Interviewer: The target is a Post-SET domain-containing protein from Actinomycetota: MSERERRIGLNEAVFREVNEHVESLSQGTDALSIVCECGELSCTERLFVSPAKYEAVRAHAALFLVAPGHVAADVEDVVERSDGFEIVRKHEGEAQQIAEETDPRR

The starting binder is a nanobody: QVQLVETGGGLVQAGGSLRLSCATSGFRISYSNVGWYRQAPGKERELVASIDQYGEINYADSVKGRFTISRDNAKNTISLEMNSLKPDDTAVYYCNIWTPRGLRLNNWGQGTQVTVSS

Modelled complex:
């Protein structure tokens, strides 16, 4: 596993953890205001995602929510494009393993 | 809510040791940045020791070789072992958690007073 790939995965895991905290505080039937889960440390994007969509993503450890175009194509693929966000899936292998090891829901 | 509770401070003679503990709740610390800060009277709060999200440890020059930071992910606690204490180490010590990008999830705790007498 390259050091770049490891650091991207760990950064994404941190931001997923932040979003779990945001979701746990919501009273929500409304859209959640969450952070982009890309591995870029300078990213300031926020995403607006329905609670139902957020839960569907969190049900799978290899799925992450990112701002449009924030996919890291060498470690993940876009599997859904929506207005204001994309869902990415980690490639099988090491990228997926990091996502699974860091899963807040396991 | 993310909660931080610092314990382990006290009065100690120069050359002595203390072990500080930080109990955290409401957020898993496993992959976050964690650290200890201190604030002496009339001074700004300064970072003393940290473990980043990649596991890399950093110390302020003034404490390197004397202090050891550690993290227990299962207990969700952060510790600071302080040896060879000096009067200049006198301060209120605070733990904190932070994310990359500077996102704040918590307020500072009450801190724990460390007083080193000569």
């Amino acid at each position: 596993m390259s050091e770049r790939e490891r650091r991207i995965g760990l950064n994404e895991a941190v931001f997923r953890e932040v979003n779990e905290h945001v979701e746990s505080l919501s009273q929500g039937t409304d859209a959640l205001s969450i952070v982009c889960e890309c591995g870029e440390l300078s990213c300031t994007e926020r995403l607006f995602v329905s609670p139902a969509k957020y839960e569907a993503v969190r049900a799978h450890a290899a799925l992450f929510l990112v701002a449009p175009g924030h996919v890291a194509a060498d470690v993940e693929d876009v599997v859904e494009r929506s207005d204001g966000f994309e869902i990415v899936r980690k490639h099988e292998g090491e990228a997926q393993q990091i996502a699974e090891e860091t899963d807040p829901r396991r | 809510q993310v909660q931080l509770v610092e314990t382990g401070g006290g009065l100690v003679q120069a050359g002595g040791s203390l072990r500080l503990s930080c109990a955290t709740s409401g957020f898993r610390i496993s992959y976050s940045n964690v650290g200890w800060y201190r604030q002496a009277p009339g001074k700004e709060r300064e970072l003393v020791a940290s473990i980043d999200q990649y596991g890399e440890i950093n110390y302020a020059d003034s404490v390197k070789g004397r202090f050891t930071i550690s993290r227990d992910n299962a207990k969700n606690t952060i510790s600071l072992e302080m040896n060879s204490l000096k009067p200049d180490d006198t301060a209120v010590y605070y733990c904190n958690i932070w994310t990359p990008r500077g996102l704040r999830l918590n307020n500072w705790g009450q801190g724990t007073q460390v007083t080193v007498s000569s």

Numbering runs sequentially along each chain. Where do they meet?

Designer: Mainly along a helical stretch of the target from Arg6 to His21, beside its loop from Cys36 to Cys43 and its Thr102 and Pro104. All structures and outcomes here are computed predictions, plausible but not measured.

Interviewer: With the starting nanobody as our reference, would it bind better or worse after mutating glutamate 56 to aspartate?

Designer: Neither, the prediction is similar. The shorter CDR2 acid keeps the salt bridge to target Arg7 and no longer sits near the like-charged target Glu3, but that brings no clear benefit. The reference stays.

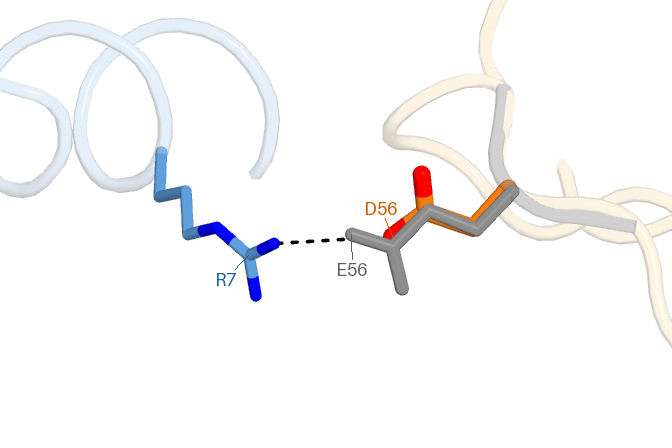
Glutamate 56 to aspartate beside target Arg7, with the old side chain gray, the new one orange and the target blue. Dashes in these pictures mark polar contacts in a single prediction; the text counts only contacts that most of the models share.

Interviewer: Is binding preserved, improved or reduced following phenylalanine 27 to tryptophan?

Designer: Reduced, in the model. Both rings lie against target Glu17, Val18 and His21, so the contacts don't explain it. Tryptophan may be too bulky for this CDR1 position, and we keep phenylalanine.

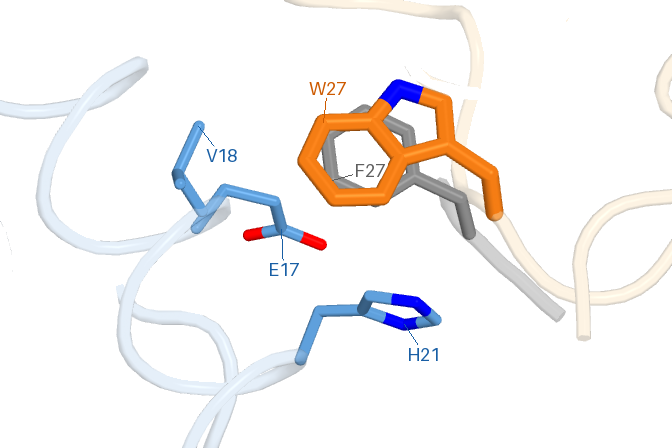
Phenylalanine 27 to tryptophan, with target Glu17, Val18 and His21.

Interviewer: Rate arginine 101 to glutamate: helps, hurts or neutral?

Designer: It's predicted to hurt badly. In CDR3, Arg101 rests against target Phe15, Leu41 and Cys43 and hydrogen bonds to the target backbone at Cys36, Cys38, Glu40 and Cys43. The variant cannot be placed reliably. Backbone carbonyls suit a positive hydrogen bond donor, so an acid is probably unwelcome.

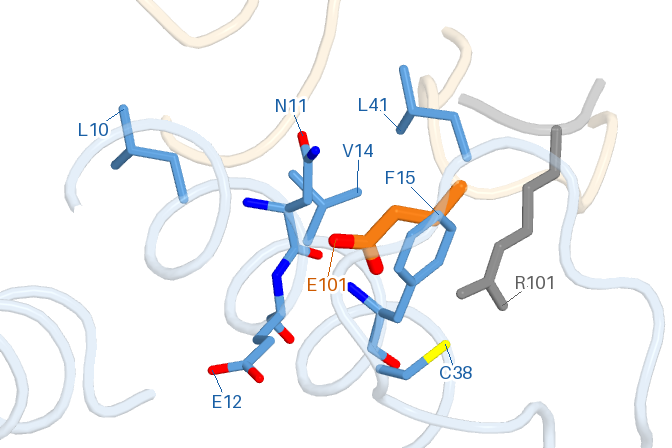
Arginine 101 to glutamate, overlaid on the reference pose near target Phe15, Cys38 and Leu41.

Interviewer: What would you expect tyrosine 31 to valine, together with glutamate 56 to aspartate, to do to binding?

Designer: I'd expect them to strengthen it, and this variant becomes the reference. Binder Tyr31 touches target Leu10 and Thr102, whereas valine touches Glu17 and Thr102. Binder Asp56 keeps the bridge to target Arg7. In CDR3, Leu103 gains contact with target Val18, while Pro100 loses target Val14. Since aspartate alone is neutral, the compact valine probably supplies the gain.

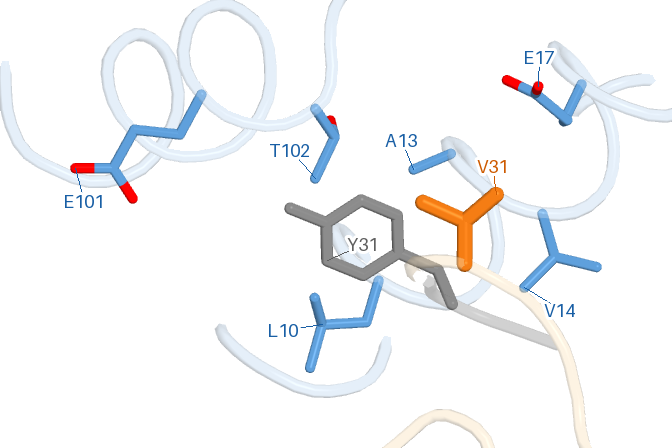
Tyrosine 31 to valine, with target Leu10, Glu17 and Thr102.

Interviewer: Before I put arginine 104 to glutamate on the order sheet, does it hurt binding?

Designer: No, it's predicted to be essentially neutral. Neither side chain at this CDR3 position consistently reaches the target. Binder Arg28 is no longer near the positive target Arg106, without evident benefit. The reference keeps Arg104.

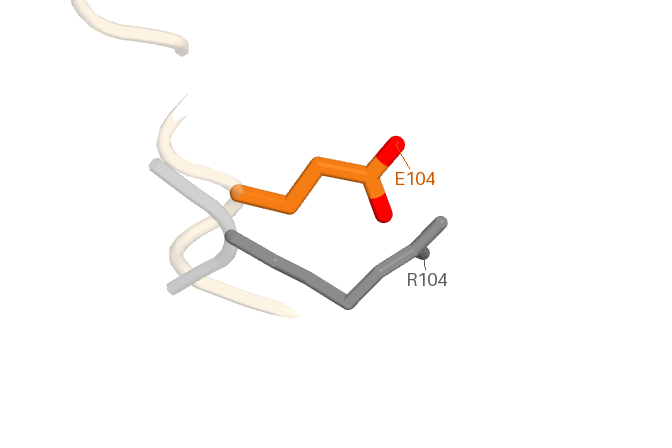
Arginine 104 to glutamate, with no target residue close enough to show.

Interviewer: Classify valine 31 to serine plus arginine 101 to tyrosine: affinity-enhancing, affinity-reducing or neutral?

Designer: Strongly affinity-reducing, by prediction. No dependable binding arrangement emerges. Tyrosine probably cannot reproduce arginine's hydrogen bonds to the target loop, and serine offers less nonpolar surface to target Glu17 and Thr102. I can't apportion the loss between them.

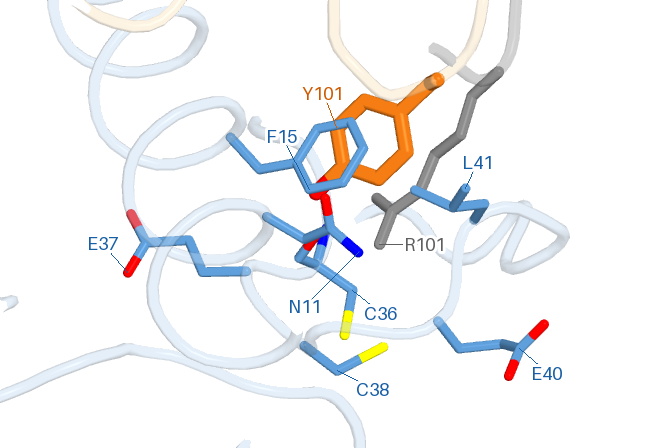
Arginine 101 to tyrosine, overlaid on the reference pose near target Phe15, Cys36, Cys38 and Leu41.

Interviewer: Would the nanobody bind better or worse after arginine 28 to threonine?

Designer: Worse, the model suggests. Arg28 in CDR1 forms a salt bridge with target Glu17, lies against target Pro104 and hydrogen bonds to the backbone of target Thr102. Threonine touches and hydrogen bonds to Glu17, but lacks the charge and apparently the reach for the rest. Smaller shifts around target Val14 don't compensate.

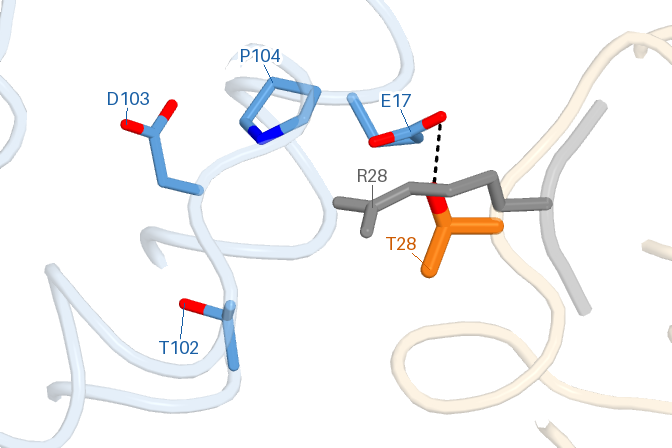
Arginine 28 to threonine, with target Glu17, Thr102 and Pro104.

Interviewer: Is binding preserved, improved or reduced following phenylalanine 27 to histidine and arginine 101 to lysine?

Designer: Reduced, as modelled. Binder His27 still touches target Glu17 and hydrogen bonds to target His21, but gives up the packing against His21 and Val18. Binder Lys101 keeps arginine's nonpolar contacts, yet hydrogen bonds to the target backbone only at Cys43. Either mutation could be responsible, and neither is kept.

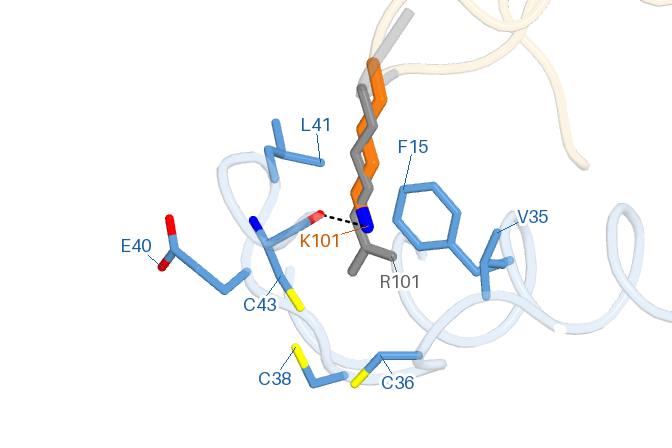
Arginine 101 to lysine, with target Phe15, Cys36, Cys38, Glu40, Leu41 and Cys43.

Interviewer: Does arginine 28 to leucine help, hurt or make no difference?

Designer: It hurts predicted binding greatly. Leucine touches target Glu17 and bonds to it through its own backbone, but the salt bridge and the contacts with target Thr102 and Pro104 disappear. Binder Val31 also trades target Glu17 for Val14. Threonine's side chain can at least hydrogen bond to Glu17, which may explain its smaller penalty.

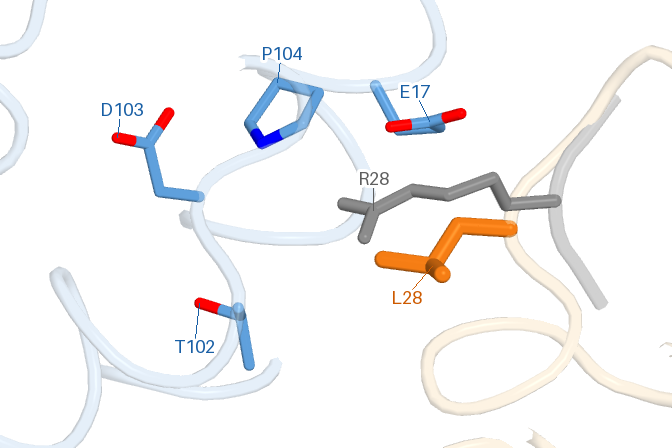
Arginine 28 to leucine, with target Glu17, Thr102 and Pro104.

Interviewer: What should isoleucine 29 to valine do to binding strength, if anything?

Designer: The prediction is stronger binding, so this is the new reference. Neither residue has a lasting contact with the target. Neighbouring binder Arg28 gains a hydrogen bond from its backbone to target Glu17 and is no longer near target Arg106. Perhaps the smaller side chain lets CDR1 settle more favorably.

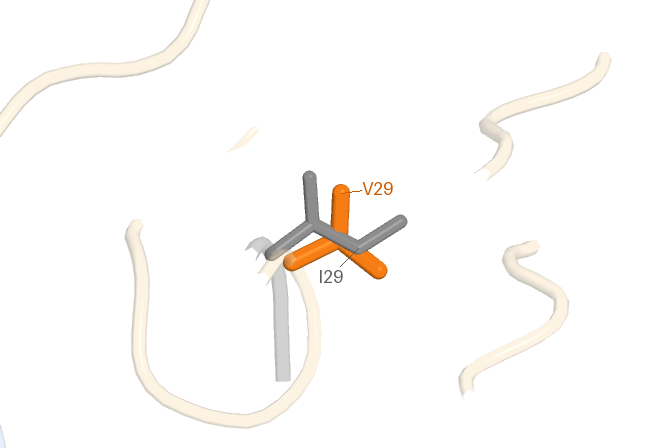
Isoleucine 29 to valine, with no target residue close enough to show.

Interviewer: Before I order valine 31 to leucine, does it hurt binding?

Designer: Yes, predicted binding suffers severely. Both residues touch target Glu17 and Thr102, so the contacts leave this unexplained. With tyrosine also apparently less suitable, I suspect the position prefers valine's compact shape.

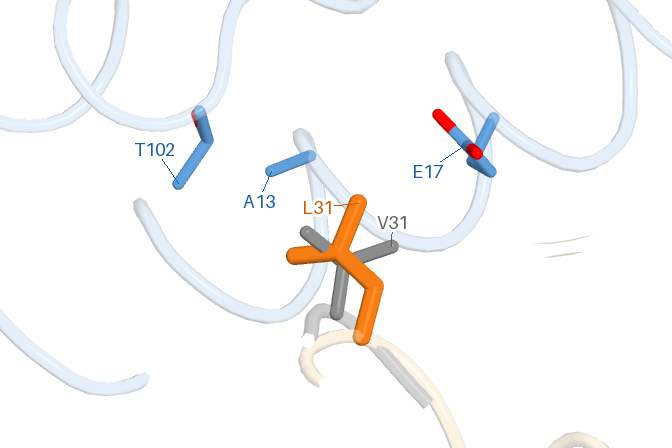
Valine 31 to leucine, with target Ala13, Glu17 and Thr102.

Interviewer: How would you classify the effect on affinity of phenylalanine 27 to arginine with arginine 28 to glutamate?

Designer: Strongly affinity-reducing in the model, which finds no trustworthy placement. The pair removes the ring lying against target Val18 and His21, and puts an acid where arginine pairs with target Glu17. Lost packing and charge repulsion are both plausible causes, but this variant doesn't separate them.

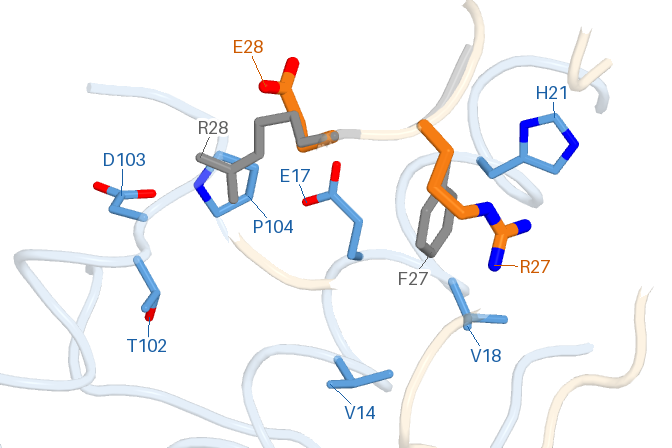
Phenylalanine 27 to arginine and arginine 28 to glutamate, overlaid on the reference pose near target Glu17, Val18, His21 and Pro104.

Interviewer: On the current reference, would binding be better or worse after arginine 104 to glutamate?

Designer: Neither, it's again expected to be similar. Both residues lack steady contact with the target, which probably explains why reversing the charge matters so little. The reference is unchanged.

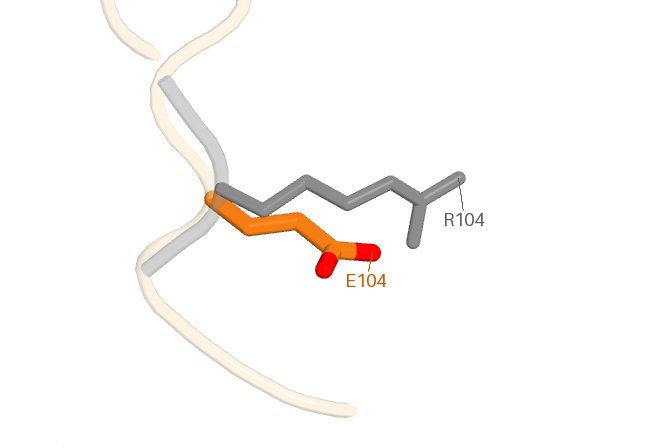
Arginine 104 to glutamate, with no target residue within drawing range.

Interviewer: Is binding preserved, improved or reduced following threonine 99 to valine?

Designer: Improved, by prediction, and the reference now carries it. Both residues sit in CDR3 against target Val14 and Val18. Valine has nearly the same shape, with a methyl replacing the hydroxyl, so it probably suits that nonpolar patch better without needing new partners.

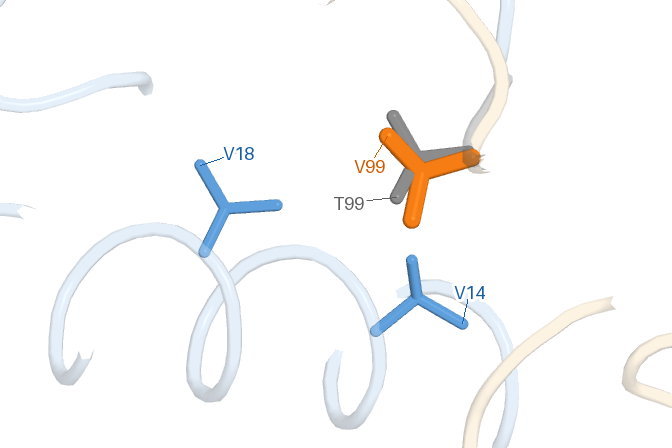
Threonine 99 to valine, with target Val14 and Val18.

Interviewer: Rate tyrosine 54 to arginine: helps, hurts or neutral?

Designer: It hurts considerably in the model. Tyr54 in CDR2 lies along target Arg7, Leu10 and Asn11, hydrogen bonds to Asn11 and uses its backbone to bond to target Arg6. Arginine exchanges all that for a salt bridge with target Glu3, and binder Asp56 loses its bridge to Arg7. Binder Gln53 also leaves target Val14 and bonds to the backbone of target Leu10. The new polar contacts seem a poor substitute for the ring.

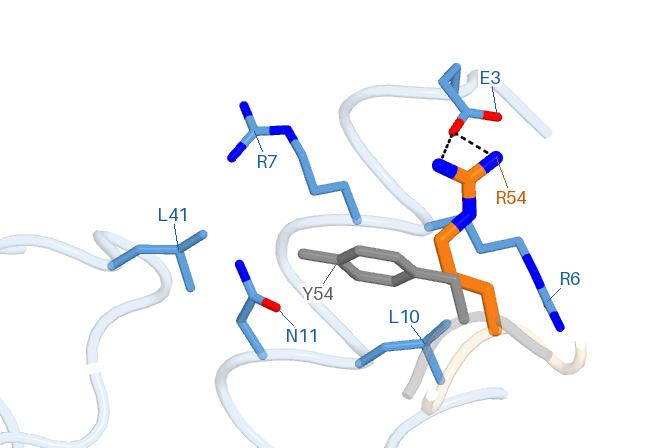
Tyrosine 54 to arginine, with target Glu3, Arg6, Arg7, Leu10 and Asn11.

Interviewer: What would you expect from tryptophan 98 to serine combined with arginine 104 to glutamate?

Designer: I'd expect weaker binding. Neither position steadily touches the target, before or after, so contacts offer no explanation. Because the mutation at 104 is neutral alone on earlier references, suspicion falls on losing binder Trp98, which may support the shape of CDR3.

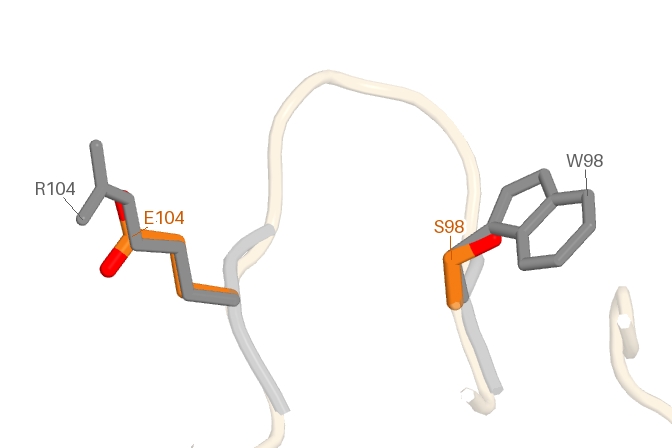
Tryptophan 98 to serine and arginine 104 to glutamate, with no target residue close enough to show.

Interviewer: Before I order phenylalanine 27 to leucine with proline 100 to isoleucine, does the pair hurt binding?

Designer: Yes, the predicted loss is large. Binder Leu27 keeps target Glu17 and His21 but misses Val18. Binder Ile100 keeps target Leu41 but loses proline's contact with Phe15. Elsewhere in CDR3, Leu103 leaves target Phe15 and Val35, while Val99 picks up target Phe15 and Leu105 reaches target Val18. Losing the aromatic ring, proline's rigidity or both could be the cause.

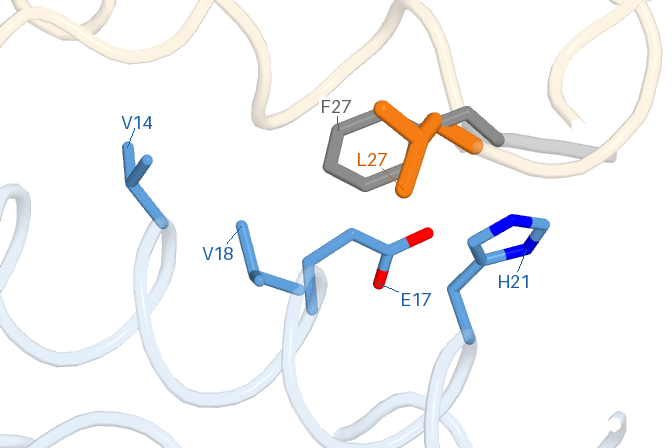
Phenylalanine 27 to leucine, with target Val14, Glu17, Val18 and His21.

Interviewer: Which design comes out best overall?

Designer: The one combining isoleucine 29 to valine, tyrosine 31 to valine, glutamate 56 to aspartate and threonine 99 to valine. It is predicted to bind far better than the start, with a confidently modelled interface. Its sequence is: QVQLVETGGGLVQAGGSLRLSCATSGFRVSVSNVGWYRQAPGKERELVASIDQYGDINYADSVKGRFTISRDNAKNTISLEMNSLKPDDTAVYYCNIWVPRGLRLNNWGQGTQVTVSS

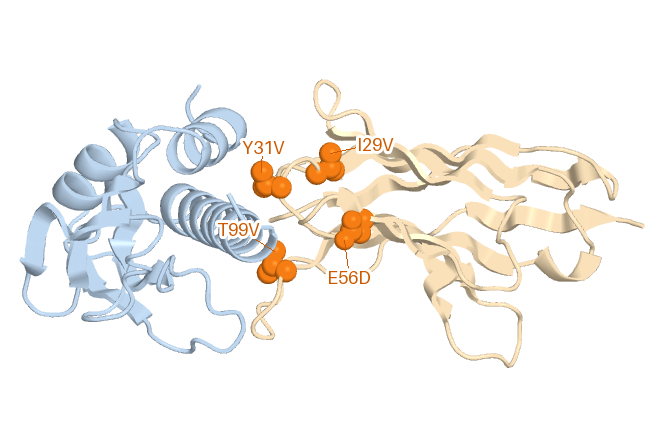
The final complex, with the target pale blue, the binder pale orange and side chains that differ from the start as orange spheres.

Interviewer: So what does this target want from a binder?

Designer: The predictions favor arginine at binder position 101, donating hydrogen bonds to the target's cysteine-containing loop, and at 28, spanning target Glu17 and Thr102. Along the target helix, they favor binder Tyr54 against target Arg7, Leu10 and Asn11, and binder Phe27 against target Val18 and His21. Either acid serves at binder position 56.

They also favor compact valines in the binder: at 99 on the nonpolar patch, at 31 beside target Glu17 and Thr102, and at 29, where the benefit seems indirect. Binder Trp98 and Pro100 are best retained, though that evidence comes from paired mutations, while position 104 tolerates either charge. Avoid extra bulk at 27 or 31, shorter uncharged residues at 28, an acid at 101, and trading the ring at 54 for arginine.